# Substitutions in a minibinder against a transferase

The target was a transferase, or possibly one domain of it: MIEELEDETGAVIRYRRHANGRGLVAPTARVAESAYIEPTAYVEADARVGLDAYVGAGSWIDRGTTIGDRTFVGANVHIGAGSVVGSNVKIGSNAKIGSDAMIGNGARIERDAQLNPGSVITGRDAAPARDALRAAPRQARRAA

The starting design was an 89-residue minibinder: SSEEERREEDERAARHILRTLAKMGASNEEVEDWLEFFVNPDGERELVVEQKAPISDLSDEEIEELTEEIVDAVERGEDVYVTIEGSGQ

Folding the sequences together gives this model.
Amino acid sequence: MIEELEDETGAVIRYRRHANGRGLVAPTARVAESAYIEPTAYVEADARVGLDAYVGAGSWIDRGTTIGDRTFVGANVHIGAGSVVGSNVKIGSNAKIGSDAMIGNGARIERDAQLNPGSVITGRDAAPARDALRAAPRQARRAA
Amino acid sequence: SSEEERREEDERAARHILRTLAKMGASNEEVEDWLEFFVNPDGERELVVEQKAPISDLSDEEIEELTEEIVDAVERGEDVYVTIEGSGQ
């Protein structure tokens, strides 16, 4: 099903409903079948959403943004255009992430966080199966 | 109502988290970290997770039951005590 919306410049933007969750996804976005996109969430043009990711209600994944596998985006989050979010990232509700941000694997972004454009957040976790000694994603365990 | 909508959203989110953890075969530490993130964002309550079996052993029914238990606790603002047991049923 194609839905059409008009942006602030009068341009018509078409969306399709993603089967898993019924969220609005631009035709050129690439959203994994297993990703769950809440019905009121938007995934804009050329964005990519990985396997088993979750995009919460009211959230807005802006143009060209990458969301890694198993990443959780809470409710009412805006991730600015061109941002790269790694795998296993936890983004709390109401966070606002500026354009061109880089968020490493396993990072945690607190709810209500506000990150400036171009922010770089170092991940806490290596990709799966690489560094078992650092596989603990909790902040209470310090990895030096 | 807006309360019902919030609960339903929490259920979908919690269910998704639990299913993902089960699918990836998450370690006990990973399970605890993800549940802490979801349940206790402000650090104002206690979370205790007793893992008697790997989360990957849970059936879909057990995941739904766990989802409801977690969301009930979140809704009430109470400390959360969760037991993860393998199913043989």
């Amino acid at each position: 099903m194609i839905e059409e919306l008009e942006d602030e410049t009068g341009a018509v933007i078409r969306y399709r409903r993603h089967a898993n969750g019924r969220g609005l996804v631009a035709p050129t976005a690439r959203v994994a079948e297993s990703a769950y996109i809440e019905p009121t969430a938007y995934v804009e043009a050329d964005a990519r959403v990985g396997l088993d990711a979750y995009v919460g209600a009211g959230s807005w994944i802006d143009r060209g943004t990458t969301i890694g596998d198993r990443t959780f985006v809470g409710a009412n989050v805006h991730i600015g255009a061109g941002s790269v979010v790694g795998s296993n990232v936890k983004i709390g509700s109401n966070a606002k992430i500026g354009s061109d941000a880089m968020i490493g694997n396993g990072a945690r972004i607190e709810r209500d966080a506000q990150l400036n454009p171009g922010s770089v957040i170092t991940g806490r976790d290596a990709a799966p199966a690489r560094d078992a000694l650092r596989a603990a994603p909790r902040q209470a365990r310090r990895a030096a | 109502s807006s309360e019902e909508e919030r609960r339903e959203e929490d259920e979908r989110a919690a269910r998704h988290i639990l299913r993902t953890l089960a699918k990836m075969g998450a370690s006990n530490e990973e399970v605890e970290d993800w549940l802490e993130f979801f349940v206790n964002p402000d650090g104002e309550r206690e979370l205790v997770v007793e893992q008697k079996a790997p989360i990957s052993d849970l059936s879909d029914e057990e995941i739904e039951e766990l989802t409801e238990e977690i969301v009930d606790a979140v809704e009430r603002g109470e400390d959360v005590y969760v037991t993860i047991e393998g199913s043989g049923q």

All structures and changes in binding described here were predicted, and none was measured.

Round 1. D42S, in the binder's second helix, was predicted to be deleterious. D42 had formed a salt bridge with target R111, whereas the shorter, uncharged serine kept no lasting contact with the target. Giving up that attraction with nothing in return probably explains the loss. The starting design remained the parent sequence, on which the next substitution was made.

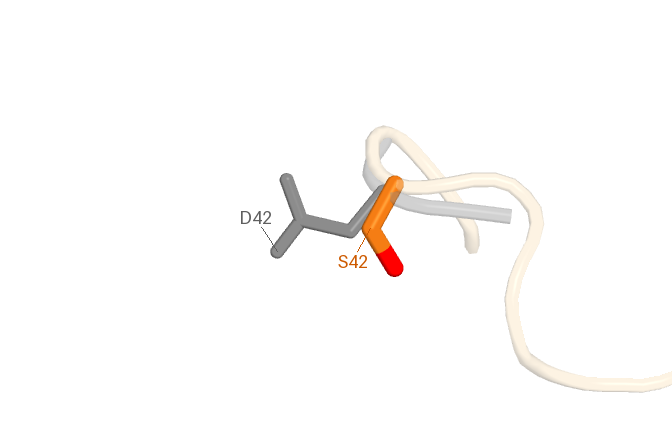
D42S, with the old binder laid onto the new pose, the old side chain gray and the new one orange; target residues, blue in close-ups, are too distant to appear here. These views use one predicted model apiece and draw its polar contacts as dashes; some don't hold up in repeat predictions, and the text doesn't count them.

Round 2. With R12K, in the first helix, predicted affinity fell. The arginine had rested against target Y36 and E38 and formed a salt bridge with E38. Lysine kept the bridge and the contact with Y36, but lost the packing against E38. This suggests that the broad, flat end of arginine offered a fit that positive charge alone could not supply.

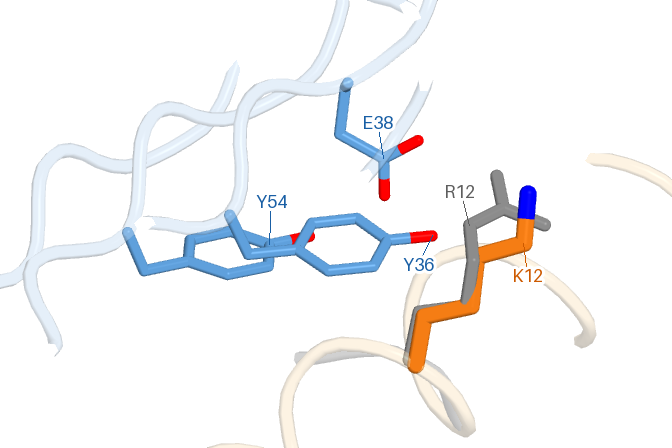
R12K beside target Y36, E38 and Y54.

Round 3. H16M made the design much less likely to bind, by the model. From the first helix, H16 had hydrogen-bonded to the backbone of target D52 and A53 while lying against D52 and Y54. The variant could not be placed reliably, so its contacts are unknown. Methionine has neither a ring nor a side-chain hydrogen-bond donor, which may be why it was a poor replacement.

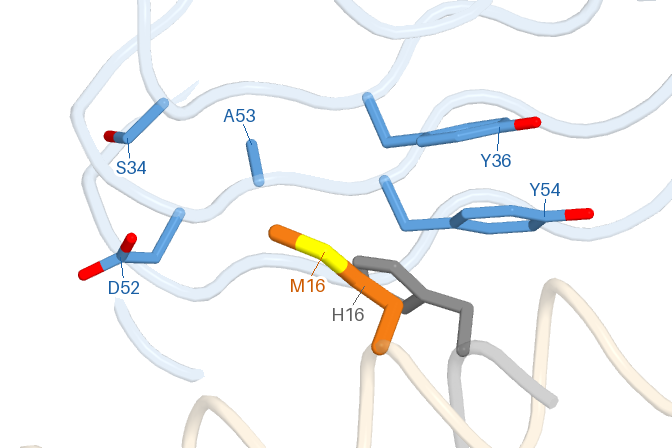
H16M with target S34, Y36, D52, A53 and Y54.

Round 4. G25E+D57E came out far behind in the prediction. Both positions lay in binder loops without a stable hold on the target, and the variant had no dependable pose. The contacts do not explain this result. Glycine permits backbone shapes that glutamate does not readily adopt, so loop strain is one possibility, but neither substitution was tested alone.

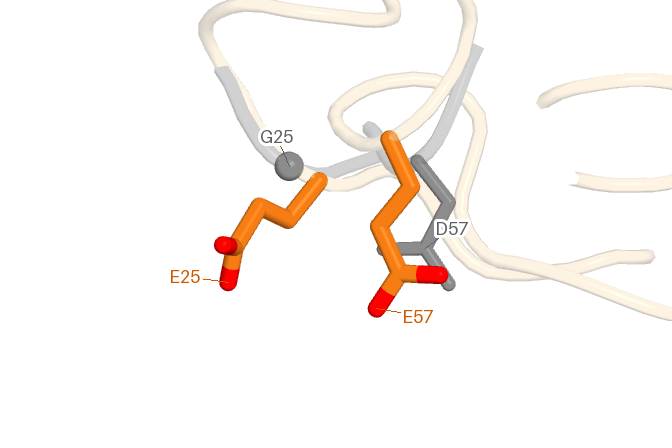
G25E+D57E laid onto the parent sequence's pose, with no target residue near enough to draw.

Round 5. The calculation strongly disfavored D33V, in the second helix. D33 had made a salt bridge with target K90 and leaned against R138; with valine there, the binder's position became uncertain. An acidic side chain suits such basic neighbors. Valine removes the charge and, being branched near the backbone, is also an indifferent helix former, though the lost charge seems the likelier cause.

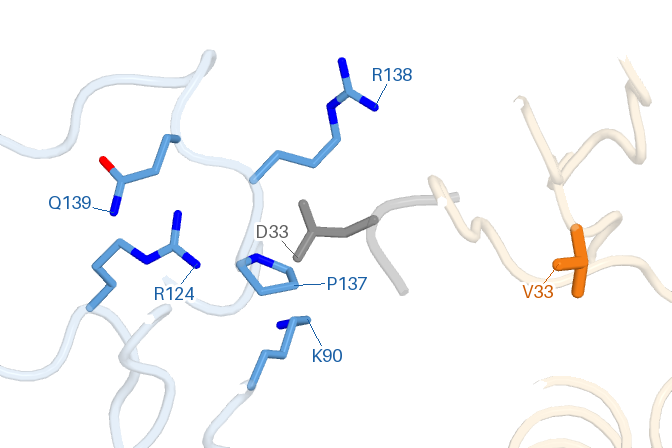
D33V laid onto the parent sequence's pose, near target K90, R124 and R138.

Round 6. Predicted affinity dropped sharply with E9V+F37Y. In the first helix, E9 had touched target A57, while F37 in the second had nestled among target F72, K90, I91, G92 and R108. No trustworthy arrangement emerged for the variant. Tyrosine's extra hydroxyl may have been hard to accommodate in that enclosed spot, but the valine could also have been responsible.

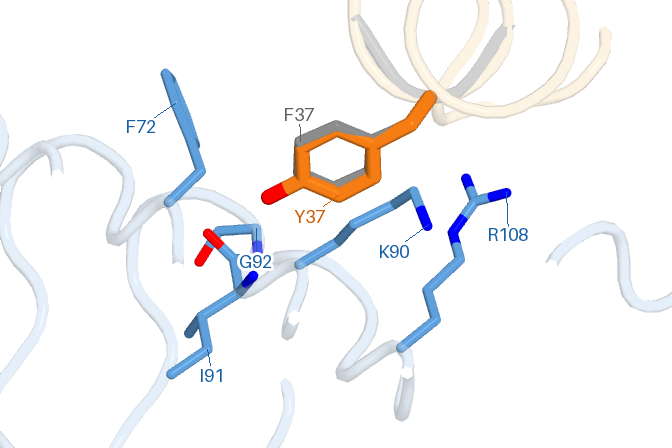
F37Y laid onto the parent sequence's pose, among target F72, K90, I91, G92 and R108.

Round 7. A13V+D33Y was predicted to be highly deleterious. The small A13, in the first helix, had fitted against the rings of target Y54 and F72, and D33 had paired with target K90. The model could not settle on a complex for the new sequence. Valine may have crowded the rings, and tyrosine removed the same charge as in round 5, but their effects could not be separated.

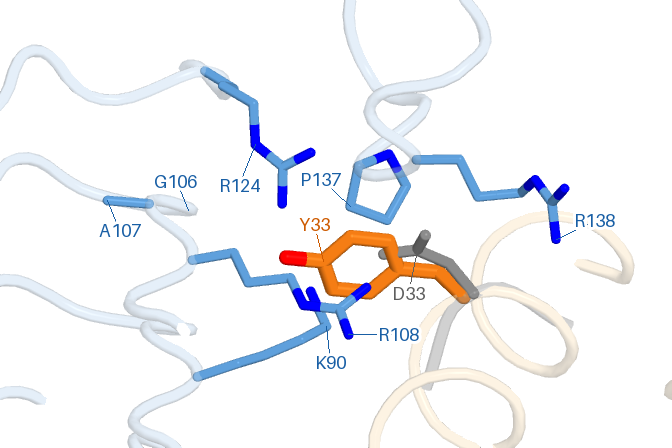
D33Y laid onto the parent sequence's pose, with target residues including K90, R108, R124 and R138.

Round 8. E9M+E29I left the design far less likely to bind in the model. Binder E9 had sat against target A57, and E29, in the second helix, had only grazed target R138. Neither replacement could be located with confidence. Together they traded negative charges for hydrophobic side chains, which might have weakened the attraction to a site rich in arginine, although the modest original contacts explain little.

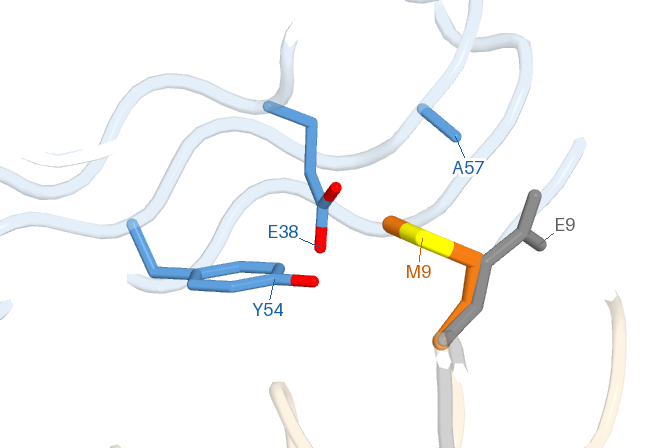
E9M laid onto the parent sequence's pose, beside target E38, Y54 and A57.

Round 9. The prediction put I17V+E30I a long way behind the parent sequence. I17, in the first helix, had pressed against target F72, while E30, in the second, had no persistent partner. The variant's placement was unreliable. Valine is a carbon shorter than isoleucine and may have reached the aromatic ring less well, but losing the charge at binder position 30 could have mattered too.

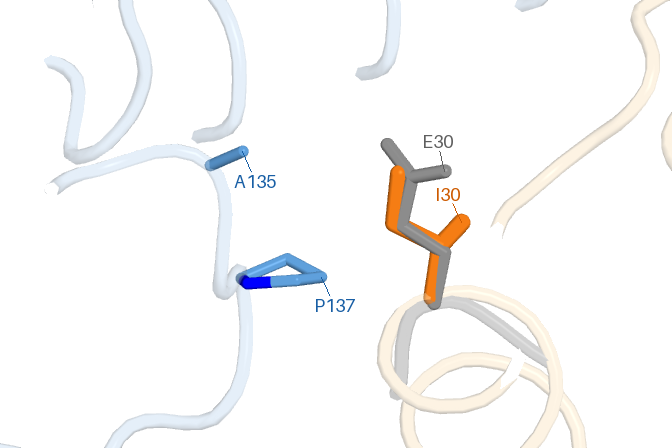
E30I laid onto the parent sequence's pose, near target A135 and P137.

Round 10. R12K+A13P was heavily disfavored by the calculation. Binder R12 had engaged target Y36 and E38, and A13 had met Y54 and F72, but the variant gave no convincing complex. Since R12K alone had cost less in round 2, the proline probably added to the damage. It lacks the backbone hydrogen that a helix needs and could have distorted this part of the binding face.

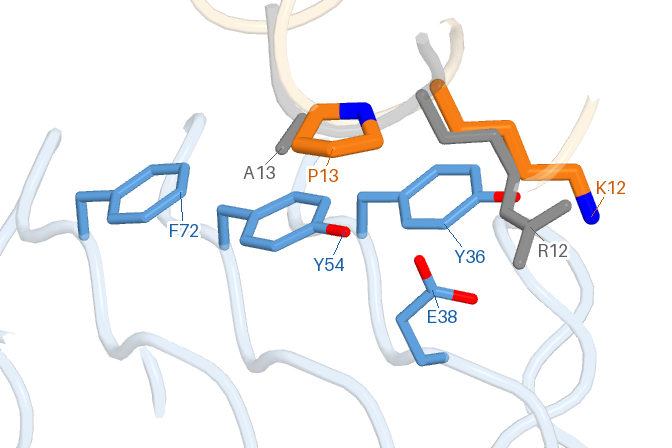
R12K+A13P with target Y36, E38, Y54 and F72.

Round 11. With H16E+E29D, predicted affinity fell steeply. H16 had hydrogen-bonded to the target backbone, whereas E29 had merely brushed target R138, and the new contacts could not be established. Glutamate at position 16 would remove the ring and bring a negative charge close to target D52. That reading agrees with round 3, although a contribution from E29D cannot be excluded.

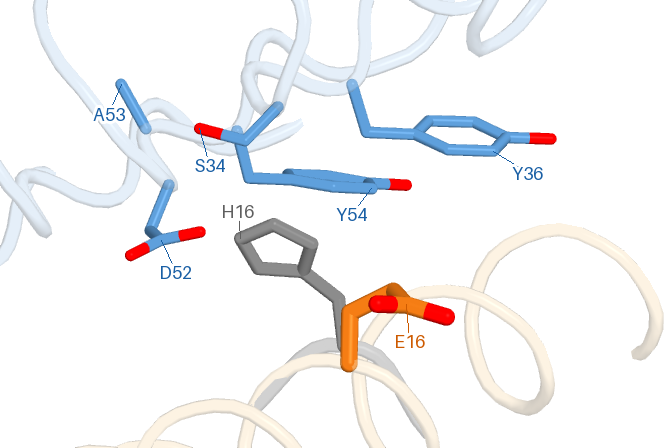
H16E laid onto the parent sequence's pose, with target S34, Y36, D52, A53 and Y54.

Round 12. By the model, R12Y made binding much less likely. The arginine's packing against target Y36 and salt bridge to E38 gave way to a complex too uncertain to interpret. Lysine had kept the charge at a smaller cost, so the series suggests that this position needed a cation facing target E38, with arginine the best fit of those tried.

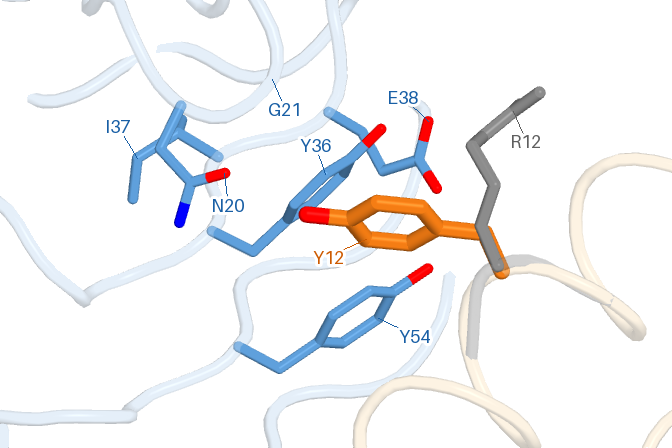
R12Y laid onto the parent sequence's pose, with target residues including Y36, E38 and Y54.

Round 13. K23N+W34L was predicted to be strongly deleterious. K23, in the first helix, had formed a salt bridge with target D52, and W34, in the second, had lain across target F72, N88 and K90. The variant found no well-defined seat. Asparagine lacks the charge and leucine covers less surface than tryptophan, so either could have hurt. The starting design was still the parent sequence.

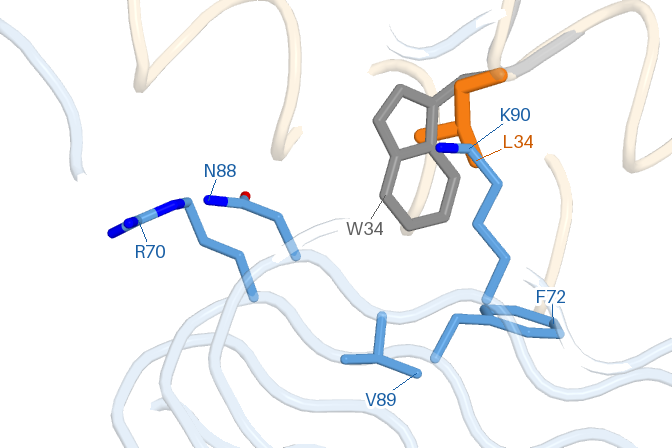
W34L laid onto the parent sequence's pose, beside target R70, F72, N88, V89 and K90.

Round 14. P41E+D42Y came out far ahead in the prediction. In the second helix, P41 had simply rested against target R111. E41 instead lay against target G92, hydrogen-bonded to both the backbone and side chain of S93, and used its own backbone to bond with R111. Y42 gave up the salt bridge and only skimmed R111. The new hydrogen bonds plausibly outweighed that loss, and removing proline may have relaxed the helix, but neither substitution was isolated. Both were carried into the new parent sequence.

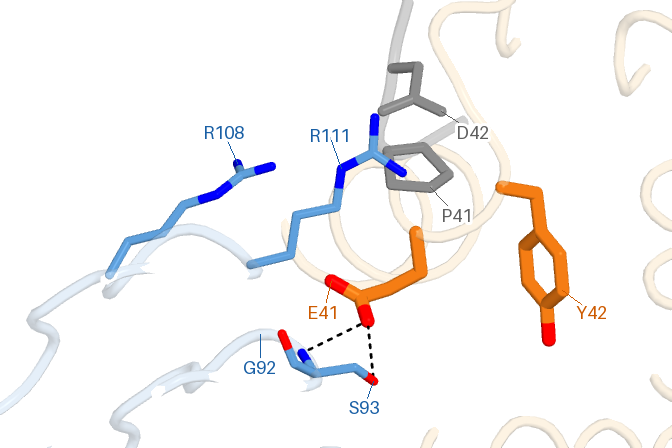
P41E+D42Y with target G92, S93, R108 and R111.

Round 15. Predicted affinity rose with E46D, in a binder loop. E46 had made contact with target R142, while aspartate, with the same charge on a shorter side chain, had no consistent partner. The contacts do not account for the gain. D46 joined E41 and Y42 in the parent sequence.

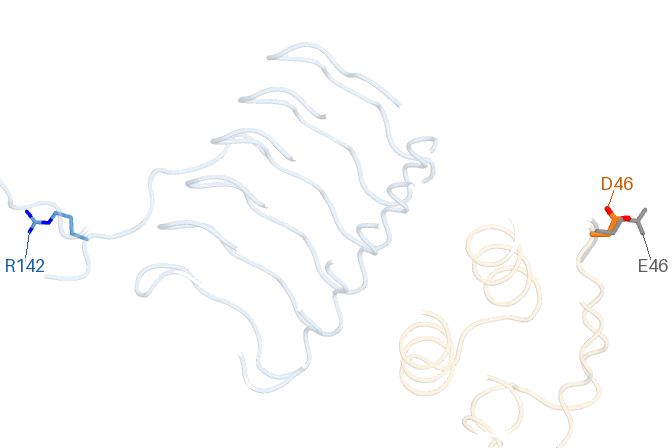
E46D beside target R142.

Round 16. The calculation favored A53S, also in a binder loop. Neither alanine nor serine stayed in contact with the target, so the interface offers no direct explanation. A small polar side chain may have suited the loop better, though that is conjecture. The substitution was added to the parent sequence.

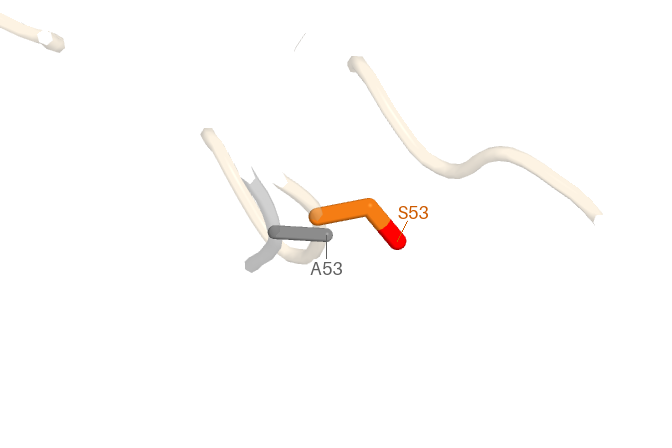
Binder substitution A53S, with no target residue near enough to draw.

Round 17. A14L, in the first helix, came out behind in the prediction. Neither side chain engaged the target steadily, but the binder shifted its position. Because position 14 adjoins binder A13, the added bulk may have indirectly disturbed how the helix met the target. The leucine was not kept.

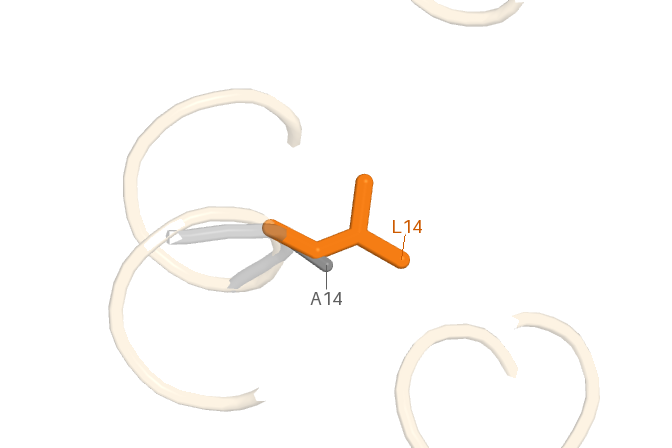
A14L, with the old binder laid onto the new pose and no target residue near enough to draw.

The best design overall was that of round 16, carrying P41E+D42Y+E46D+A53S. It had a confidently modelled interface and was predicted to be far more likely to bind than the starting design.

Its sequence was: SSEEERREEDERAARHILRTLAKMGASNEEVEDWLEFFVNEYGERDLVVEQKSPISDLSDEEIEELTEEIVDAVERGEDVYVTIEGSGQ

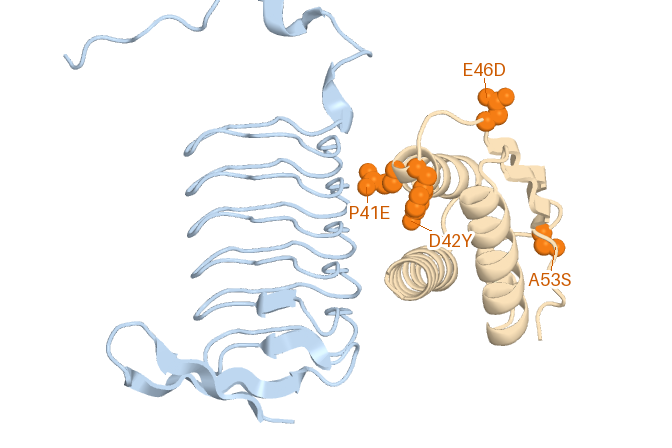
The whole final complex, with the target pale blue, the binder pale orange and the side chains that differ from the start as orange spheres.

Against this target, the predictions favored a pair of helices covering the aromatic patch at target Y54 and F72. On the binder, that meant a small A13, a hydrophobic I17 and the large rings of W34 and F37, although these were only changed alongside other positions. The evidence was more direct for H16, which combined ring packing with a hydrogen bond to the backbone of target D52. Binder E9 added contact with target A57, and T20 and M24 with target R70.

Around that core, the predictions favored complementary charges. Binder R12 and K23 faced target E38 and D52. Acidic D33 paired with target K90 at the start and R124 in the final design, where binder E36 also paired with target R108. The largest predicted gain came with E41 and Y42 together, and in the final complex E41 hydrogen-bonded to target S93 while the backbone of binder N40 bonded to target R111.

The predictions argued against removing the charge at binder positions 12 or 33, replacing H16, putting proline at position 13, or surrendering a salt bridge without a compensating contact. Positions outside the interface also called for care: D46 and S53 were favored, while A14L and G25E+D57E were disfavored, for reasons the contacts did not reveal.